Designing a minibinder against the exposed face of ribosomal protein bL33m

Few sites ask for two kinds of chemistry so close together. The face of this target offers a binder a run of aromatic and aliphatic side chains, which reward close, greasy contact, but it is edged and interrupted by lysine, arginine and histidine, which reward acidic or polar partners. A binder has to cover the first without burying or repelling the second. The target is the vertebrate large ribosomal subunit protein bL33m, a component of the mitochondrial ribosome, and the binder is a helical minibinder of 88 residues. All structures and outcomes described here were computed from models and their predicted interfaces; nothing was measured at the bench.

Target sequence: MLLSAVSFAKSKSKTILVKLVSQAGTGFSFNHKRSRLREKLSLLHYDPIVNKKVLFVEQKKIRSL

Starting binder sequence: PSALTRLFVGFVDELRRAYRRGASDAEAERIRDRFERELDALVEREPRYAHRHESVMIYANMLVEMYIQFPQFFLGFADPILRDFLNQ

Backbone model:
Amino acid sequence: MLLSAVSFAKSKSKTILVKLVSQAGTGFSFNHKRSRLREKLSLLHYDPIVNKKVLFVEQKKIRSL
Amino acid sequence: PSALTRLFVGFVDELRRAYRRGASDAEAERIRDRFERELDALVEREPRYAHRHESVMIYANMLVEMYIQFPQFFLGFADPILRDFLNQ
């Protein structure tokens, strides 16, 4: 219990919720958690609106988790 | 199918069932949160999946976002998203 509680608290204090926005211009976006210590995300991923992999770019931090 | 695939397929099926019964956005978010805990546990037991964790959570977050933002299209997009996951 103690080690599990410390691990849980450490994990929560180190993550932030960010918004990833499709660069295909579809308006599709989703929220994703990442470590606050990592650089902003930019990744190639499936956009269901255009049915193909497109670039998603992190736009802003929503909240700390 | 791998333990990872079975887990993700189960999450998609759970989300589909929630959608068909008219479950709330909050319930869809709870389903994703439970899946995340299950994925964390899988990665802890089988570290070979650690490099998949972020990508799998991206698929899960996309599905829940479709559920919440585009509910009228959710079922039509769930299958293509699952197919893209399976092609990894």
């Amino acid at each position: 219990m103690l080690l599990s509680a410390v691990s849980f608290a450490k994990s929560k204090s180190k993550t932030i919720l960010v918004k990833l926005v499709s660069q295909a211009g579809t308006g599709f976006s989703f929220n994703h958690k990442r470590s606050r210590l990592r650089e902003k995300l930019s990744l190639l991923h499936y956009d269901p609106i255009v049915n193909k992999k497109v670039l998603f770019v992190e736009q802003k931090k929503i909240r700390s988790l | 199918p791998s333990a990872l695939t079975r887990l993700f397929v189960g999450f998609v099926d759970e989300l589909r069932r929630a959608y068909r019964r008219g479950a709330s956005d909050a319930e869809a978010e709870r389903i994703r949160d439970r899946f995340e805990r299950e994925l964390d546990a899988l990665v802890e037991r089988e570290p070979r999946y650690a490099h998949r964790h972020e990508s799998v959570m991206i698929y899960a977050n996309m599905l829940v976002e479709m559920y919440i933002q585009f509910p009228q299209f959710f079922l039509g997009f769930a299958d293509p998203i699952l197919r893209d996951f399976l092609n990894q």

In the starting model, helix 3 of the binder supplied most of the contact. Its Ile58, Met62, Glu65 and Met66 lay against a greasy patch built from the target's Phe28, Phe30, His45, Phe56 and Pro48, while Tyr59 rested on target His45 and Asn61 hydrogen-bonded to target His32. Two acids handled the basic edge: binder Glu36 formed a salt bridge with target Lys33, and binder Glu54 formed one with target Arg38. Helix 4 closed the other side, with Phe77, Pro80, Ile81 and Asp84 reaching target Tyr46, Pro48 and Ile49. This was the first current lead.

The first design carried the replacement P80R, on helix 4 where the binder meets target Tyr46. Predicted affinity was essentially unchanged, so the starting design remained the current lead. Pro80 had rested against Tyr46, and Arg80 did the same with its longer, charged side chain. Elsewhere, binder Glu36 and Asp40 gained salt bridges with target Lys12 and Asp40 also touched target Phe8, while Phe77 lost target Ile49 and Ile81 lost Tyr46. The like contact at position 80 and the mixed changes around it are consistent with a level result.

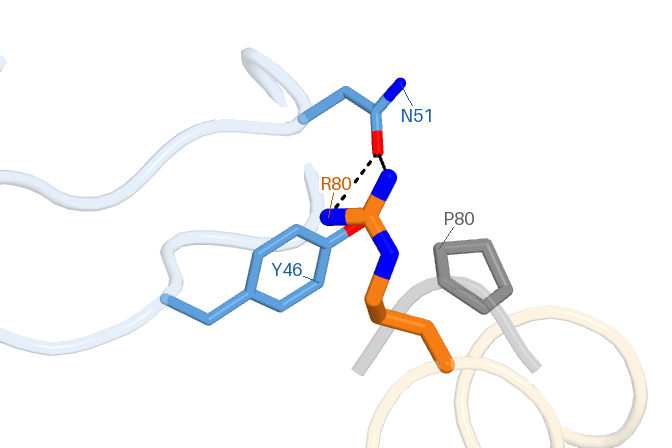
P80R on the binder, with the old side chain in gray, the new one in orange, and target residues Tyr46 and Asn51 in blue. Only one of the repeated predictions is pictured each time, with dashes for its possible hydrogen bonds; the discussion ignores those that don't recur across predictions.

The next design made the replacement I31M on helix 2. It outperformed the current lead by a wide margin in silico and became the new lead. Neither Ile31 nor Met31 had a steady contact with the target, so the gain cannot be credited to a new touch at this position. What changed was nearby: binder Asp40 formed a salt bridge with target Lys12 and lay against target Phe8, which binder His53 also reached. An indirect effect, in which the longer, more flexible methionine altered the packing within the binder, is possible, but the contacts do not prove it.

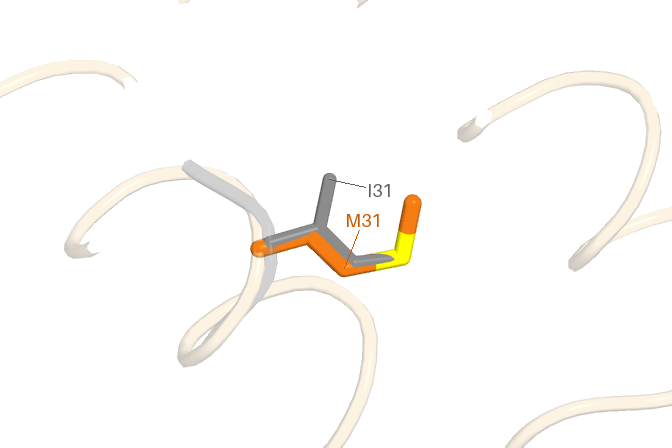
I31M on the binder, with the old binder laid onto the new pose; no target residue is close enough to be drawn.

Y59M followed, on helix 3, where the tyrosine ring lay against target His45. The design came out far behind the current lead in the prediction, and the lead was kept. The model did not settle on a dependable placement for this variant, so its contacts cannot be read. Methionine gives up both the aromatic ring and the hydroxyl of tyrosine, and that loss may have mattered, but the model does not show how.

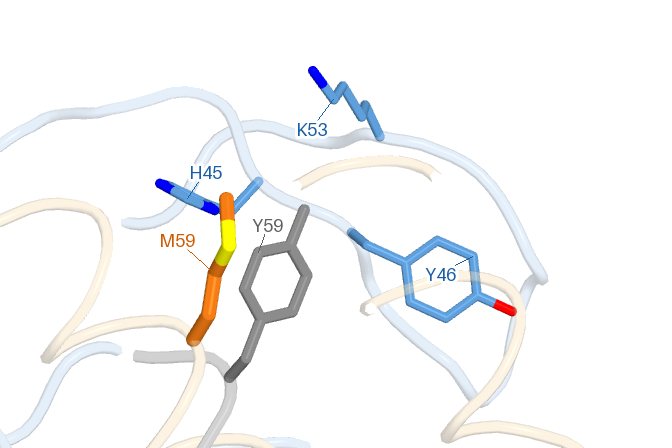
Y59M on the binder, with target residues His45, Tyr46 and Lys53.

Two replacements then came together, M66A/P80I, one on helix 3 and one on helix 4. The modelled interaction got plainly stronger, and this design became the current lead. Met66 had lain against target Phe28; the much smaller Ala66 only grazed Phe28 and Pro48. Pro80 had made slight contact with target Tyr46, whereas Ile80 rested firmly on Tyr46 and also on Asn51. Around them, binder Glu65 and Phe70 reached Phe28, and Phe70 also covered Gly27. There were losses too: Ser55 gave up hydrogen bonds to target His45 from both its backbone and its side chain, and Ile58 lost target Leu43. A smaller residue at 66 may have made room for its neighbors to close on Phe28, but since the pair was never separated, neither replacement can claim the gain.

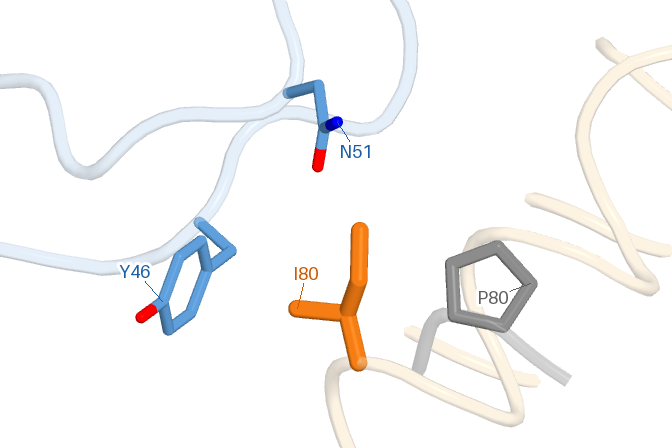
P80I on the binder, with target residues Tyr46 and Asn51.

Y59M was then made again, this time in the new lead. Here the predicted affinity held level, and the lead did not change. Tyr59 still lay on target His45, while Met59 touched it only lightly. The same replacement had been costly in the earlier lead, so its effect evidently depended on the surrounding design. The contacts do not say which of the intervening changes made the difference.

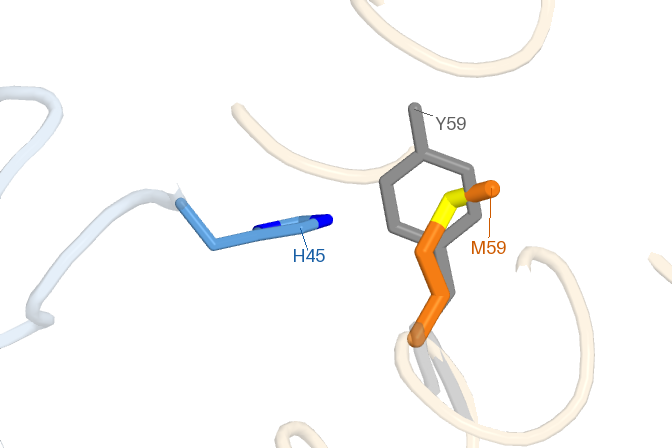
Y59M on the binder in the later background, with target residue His45.

E65Q changed an acid on helix 3 that sat against target Phe28 and Phe30. The design matched the current lead in the prediction and did not displace it. Gln65 kept both aromatic contacts. Glutamine is close to glutamate in size and remains polar, so removing the charge apparently cost little here, which fits the absence of any salt bridge from Glu65.

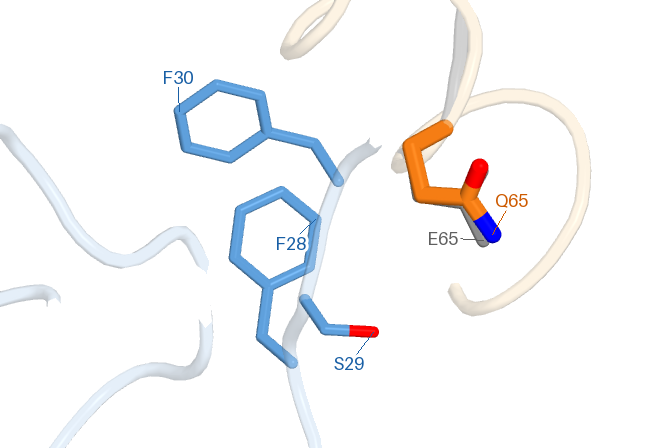
E65Q on the binder, with target residues Phe28, Ser29 and Phe30.

The pair Y19F/E65Q added a helix 1 replacement to the same glutamine. Predicted affinity neither rose nor fell noticeably, and the current lead stood. Position 19 had no steady target contact as tyrosine or as phenylalanine, and Gln65 again lay on Phe28 and Phe30. With one site away from the target and the other keeping its contacts, an even result is unsurprising.

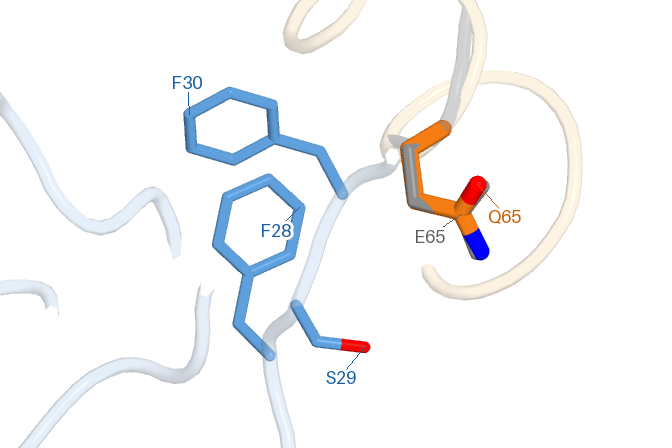
E65Q on the binder in the Y19F/E65Q design, with target residues Phe28, Ser29 and Phe30.

E44R reversed a charge on helix 2. In silico the design was on a par with the current lead, which was retained. Neither Glu44 nor Arg44 made steady contact with the target. Without a close partner to attract or repel, the swapped charge probably had little to act on.

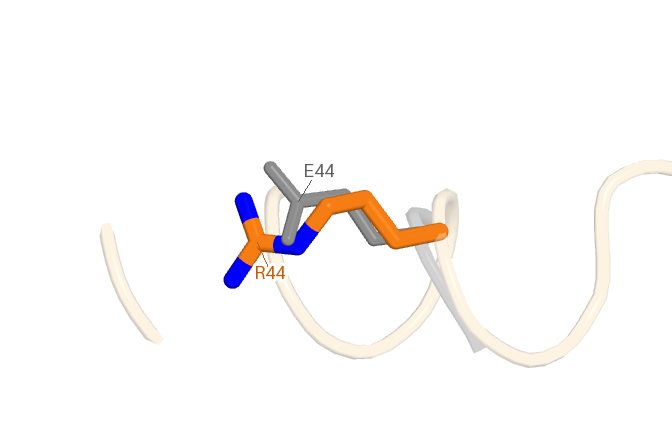
E44R on the binder; no target residue is close enough to be drawn.

Y19F/Y59M joined the helix 1 replacement to the methionine at 59. The modelled interaction was about as strong as before, and the current lead stayed in place. Phe19 remained clear of the target. Met59 rested on target His45, as the tyrosine had, and binder Ile81 picked up target Tyr46. Methionine is large and flexible enough to cover the histidine, which may be why it was tolerated in this background.

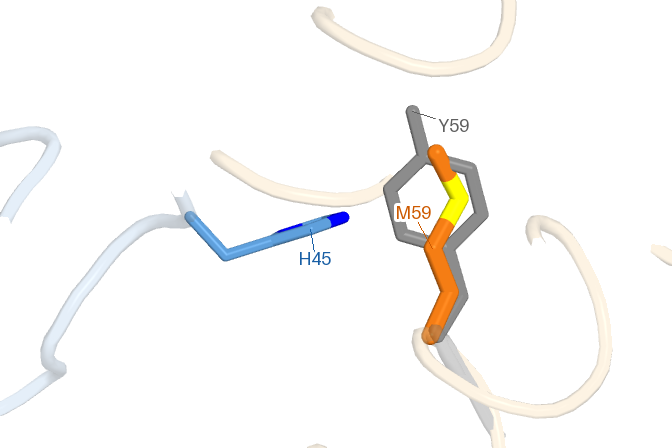
Y59M on the binder in the Y19F/Y59M design, with target residue His45.

Y59M/E65Q combined two helix 3 replacements. The outcome was again a near tie in the prediction, with no change of lead. Met59 made only light contact with target His45, Gln65 held Phe28 and Phe30, and binder Phe77 gained target Asp47. The contacts were largely preserved, in keeping with the level result.

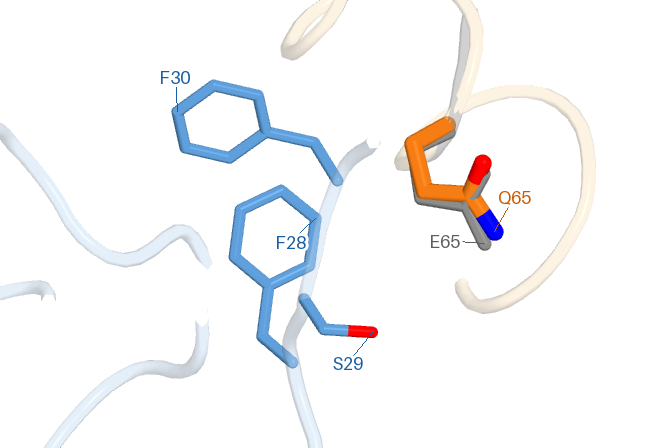
E65Q on the binder in the Y59M/E65Q design, with target residues Phe28, Ser29 and Phe30.

F70R put a charged side chain in the loop before helix 4, where Phe70 had covered target Gly27, Phe28 and Ile49. Predicted binding was much the same, and the current lead was kept. Arg70 stayed against Ile49 and its side chain hydrogen-bonded to the backbone of target Thr26, but it left Gly27 and Phe28. Ala66 moved onto Phe28 as Met62 came off it, and the side chain of Gln69 hydrogen-bonded to the backbone of target Ser29. New polar contacts may have offset the lost aromatic ones.

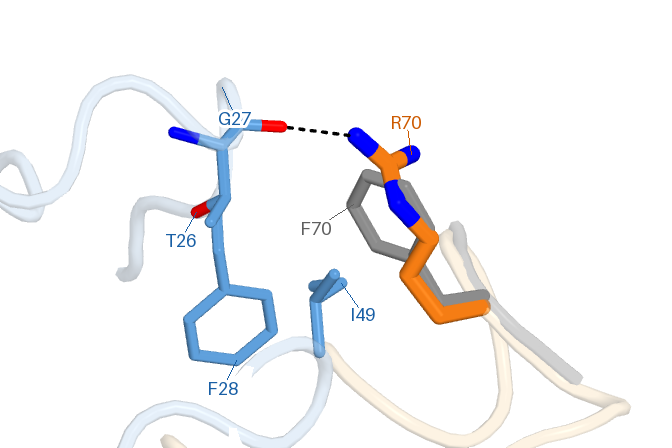
F70R on the binder, with target residues Thr26, Gly27, Phe28 and Ile49.

Y59I returned to the helix 3 position facing target His45. This replacement was predicted to weaken binding severely, and the current lead stood. Yet Ile59 still lay on His45, and Ile81 even gained Tyr46, so the listed contacts do not account for the drop. One possible reason is shape: isoleucine is branched next to the backbone and stiffer than methionine, which this background accepted.

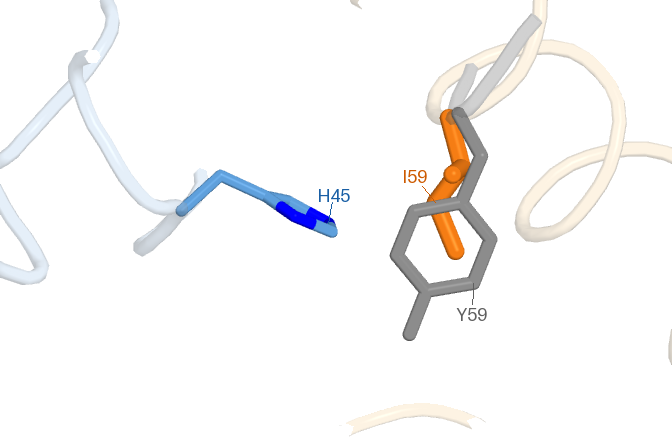
Y59I on the binder, with target residue His45.

E65L placed a purely greasy side chain where glutamate had touched target Phe28 and Phe30. The design underperformed the current lead badly in silico and was not carried forward. No reliable placement emerged, so there are no new contacts to interpret. Leucine removes the polarity that glutamine had preserved, and this may be the relevant difference.

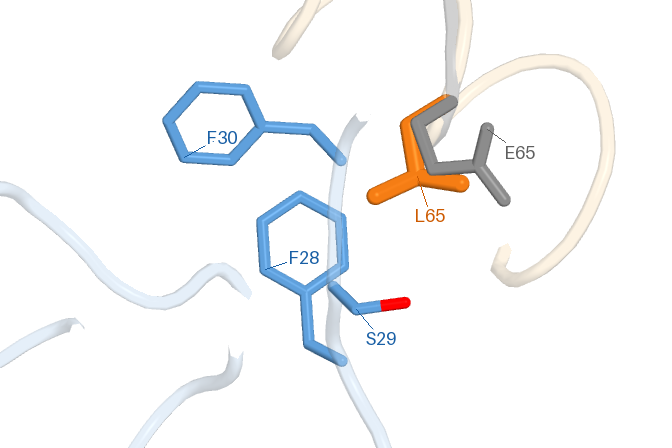
E65L on the binder, with the variant laid onto the earlier design's pose and target residues Phe28, Ser29 and Phe30.

D25G/E65Q paired a helix 2 replacement with the glutamine at 65. The prediction put it level with the current lead, which did not change. Position 25 lacked a steady target contact as either aspartate or glycine, and Gln65 once more kept Phe28 and Phe30. Nothing important at the interface appears to have been disturbed.

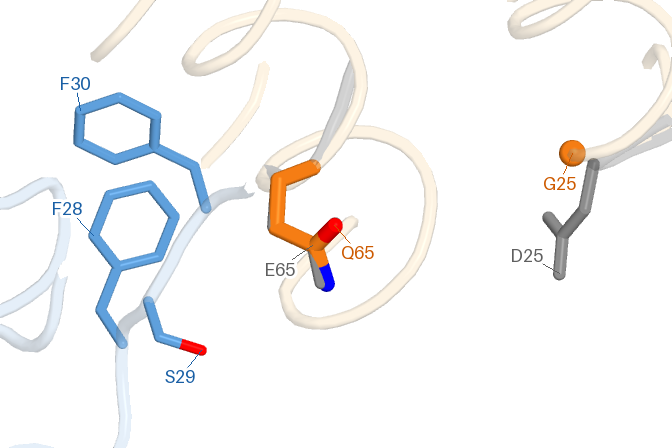
E65Q and D25G on the binder, with target residues Phe28, Ser29 and Phe30.

F73H changed a helix 4 phenylalanine that lay against target Pro48 and Ile49. Predicted affinity fell sharply, and the current lead remained. His73 had no steady contact with the target at all. Histidine is aromatic too, but smaller and more polar, and so probably a poorer match for a proline and an isoleucine.

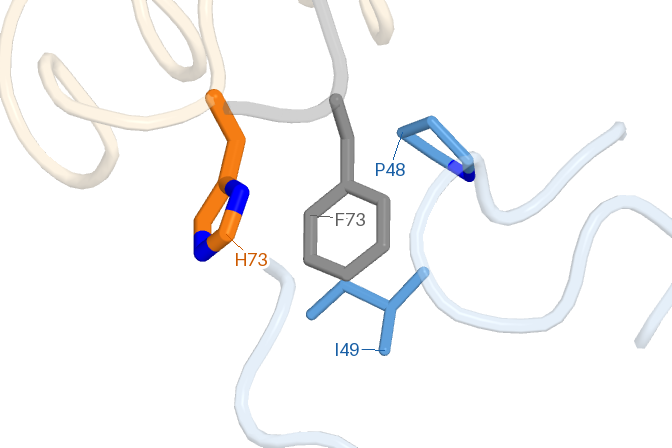
F73H on the binder, with target residues Pro48 and Ile49.

A50I/A66L enlarged two alanines on helix 3. The design fell far behind the current lead in the prediction, and the lead was kept. Contact grew at both sites: Ile50 reached target Ser4 and Phe8, and Leu66 lay on Phe28 and Pro48. Asp40 also touched Lys12, and Glu44 touched Phe8. In exchange, the side chain of Asn61 lost its hydrogen bond to the backbone of target Asn31, Met62 lost Phe56, and Phe70 lost Gly27. The added bulk may have shifted the helix out of a good fit, though the pair does not reveal which replacement was responsible.

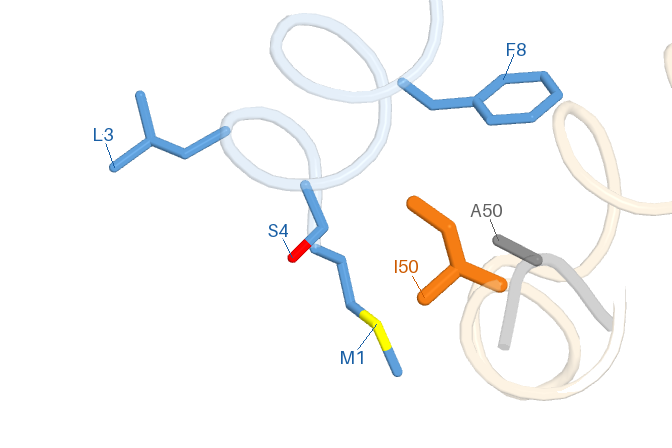
A50I on the binder in the A50I/A66L design, with target residues Met1, Leu3, Ser4 and Phe8.

Y19F was also made alone, on helix 1. Its predicted affinity was indistinguishable from that of the current lead, which stayed as it was. Neither side chain had a steady target contact, and the one gain was binder Phe77 reaching target Phe28. Losing a hydroxyl that met nothing on the target would be expected to matter little.

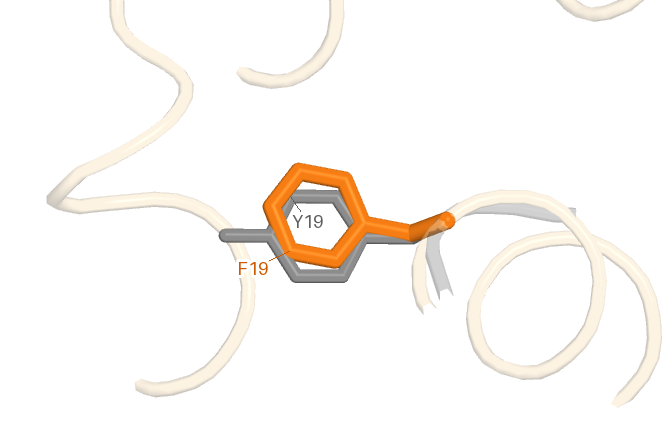
Y19F on the binder; no target residue is close enough to be drawn.

With the series complete, the best design was the one carrying I31M, M66A and P80I, predicted to bind far more strongly than the starting design.

Final binder sequence: PSALTRLFVGFVDELRRAYRRGASDAEAERMRDRFERELDALVEREPRYAHRHESVMIYANMLVEAYIQFPQFFLGFADIILRDFLNQ

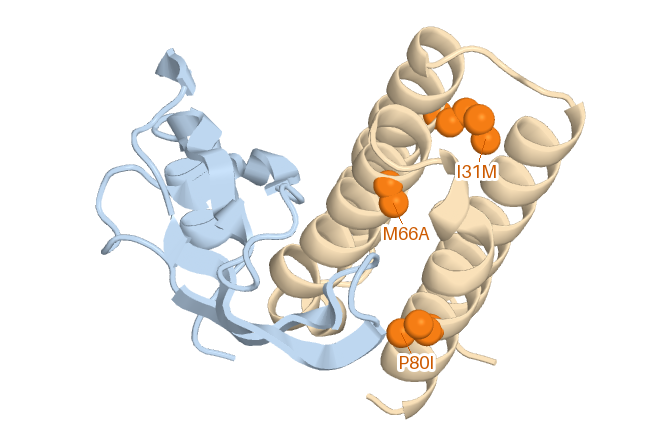
The whole final complex, with the target in pale blue, the binder in pale orange, and the side chains that differ from the start as orange spheres.

For this target, the predictions favor a greasy core with an acidic rim. In the core, the binder's Ile58 and Met62 cover Phe30 and its neighbors, while Phe70, Phe73 and Phe77 line the loop side around Phe28, Pro48 and Ile49. Position 73 gave the clearest lesson: keep a large, nonpolar aromatic there, not histidine. Position 70 was more forgiving, since arginine held level. On the rim, Glu36 pairs with Lys33, Asp40 with Lys12, Glu54 with Arg38 and Asp84 with Lys53. These acids suit a basic edge, but none was replaced, so their importance is inferred from contacts alone.

Position 65 favors a polar side chain, glutamate or glutamine, and leucine is best avoided even though two phenylalanines lie beside it. At position 59, tyrosine is the safe choice over His45; methionine was tolerated only in the later background, and isoleucine was poor despite keeping its contact. At 80, isoleucine is attractive for its hold on Tyr46 and Asn51, and at 66 a small alanine looks suitable, but these two arrived together and their shares are unknown. Enlarging 50 and 66 together is a combination to avoid. Finally, the large predicted gain from methionine at 31, which never touched the target, is a reminder that residues behind the interface deserve attention, even when the contacts cannot explain why.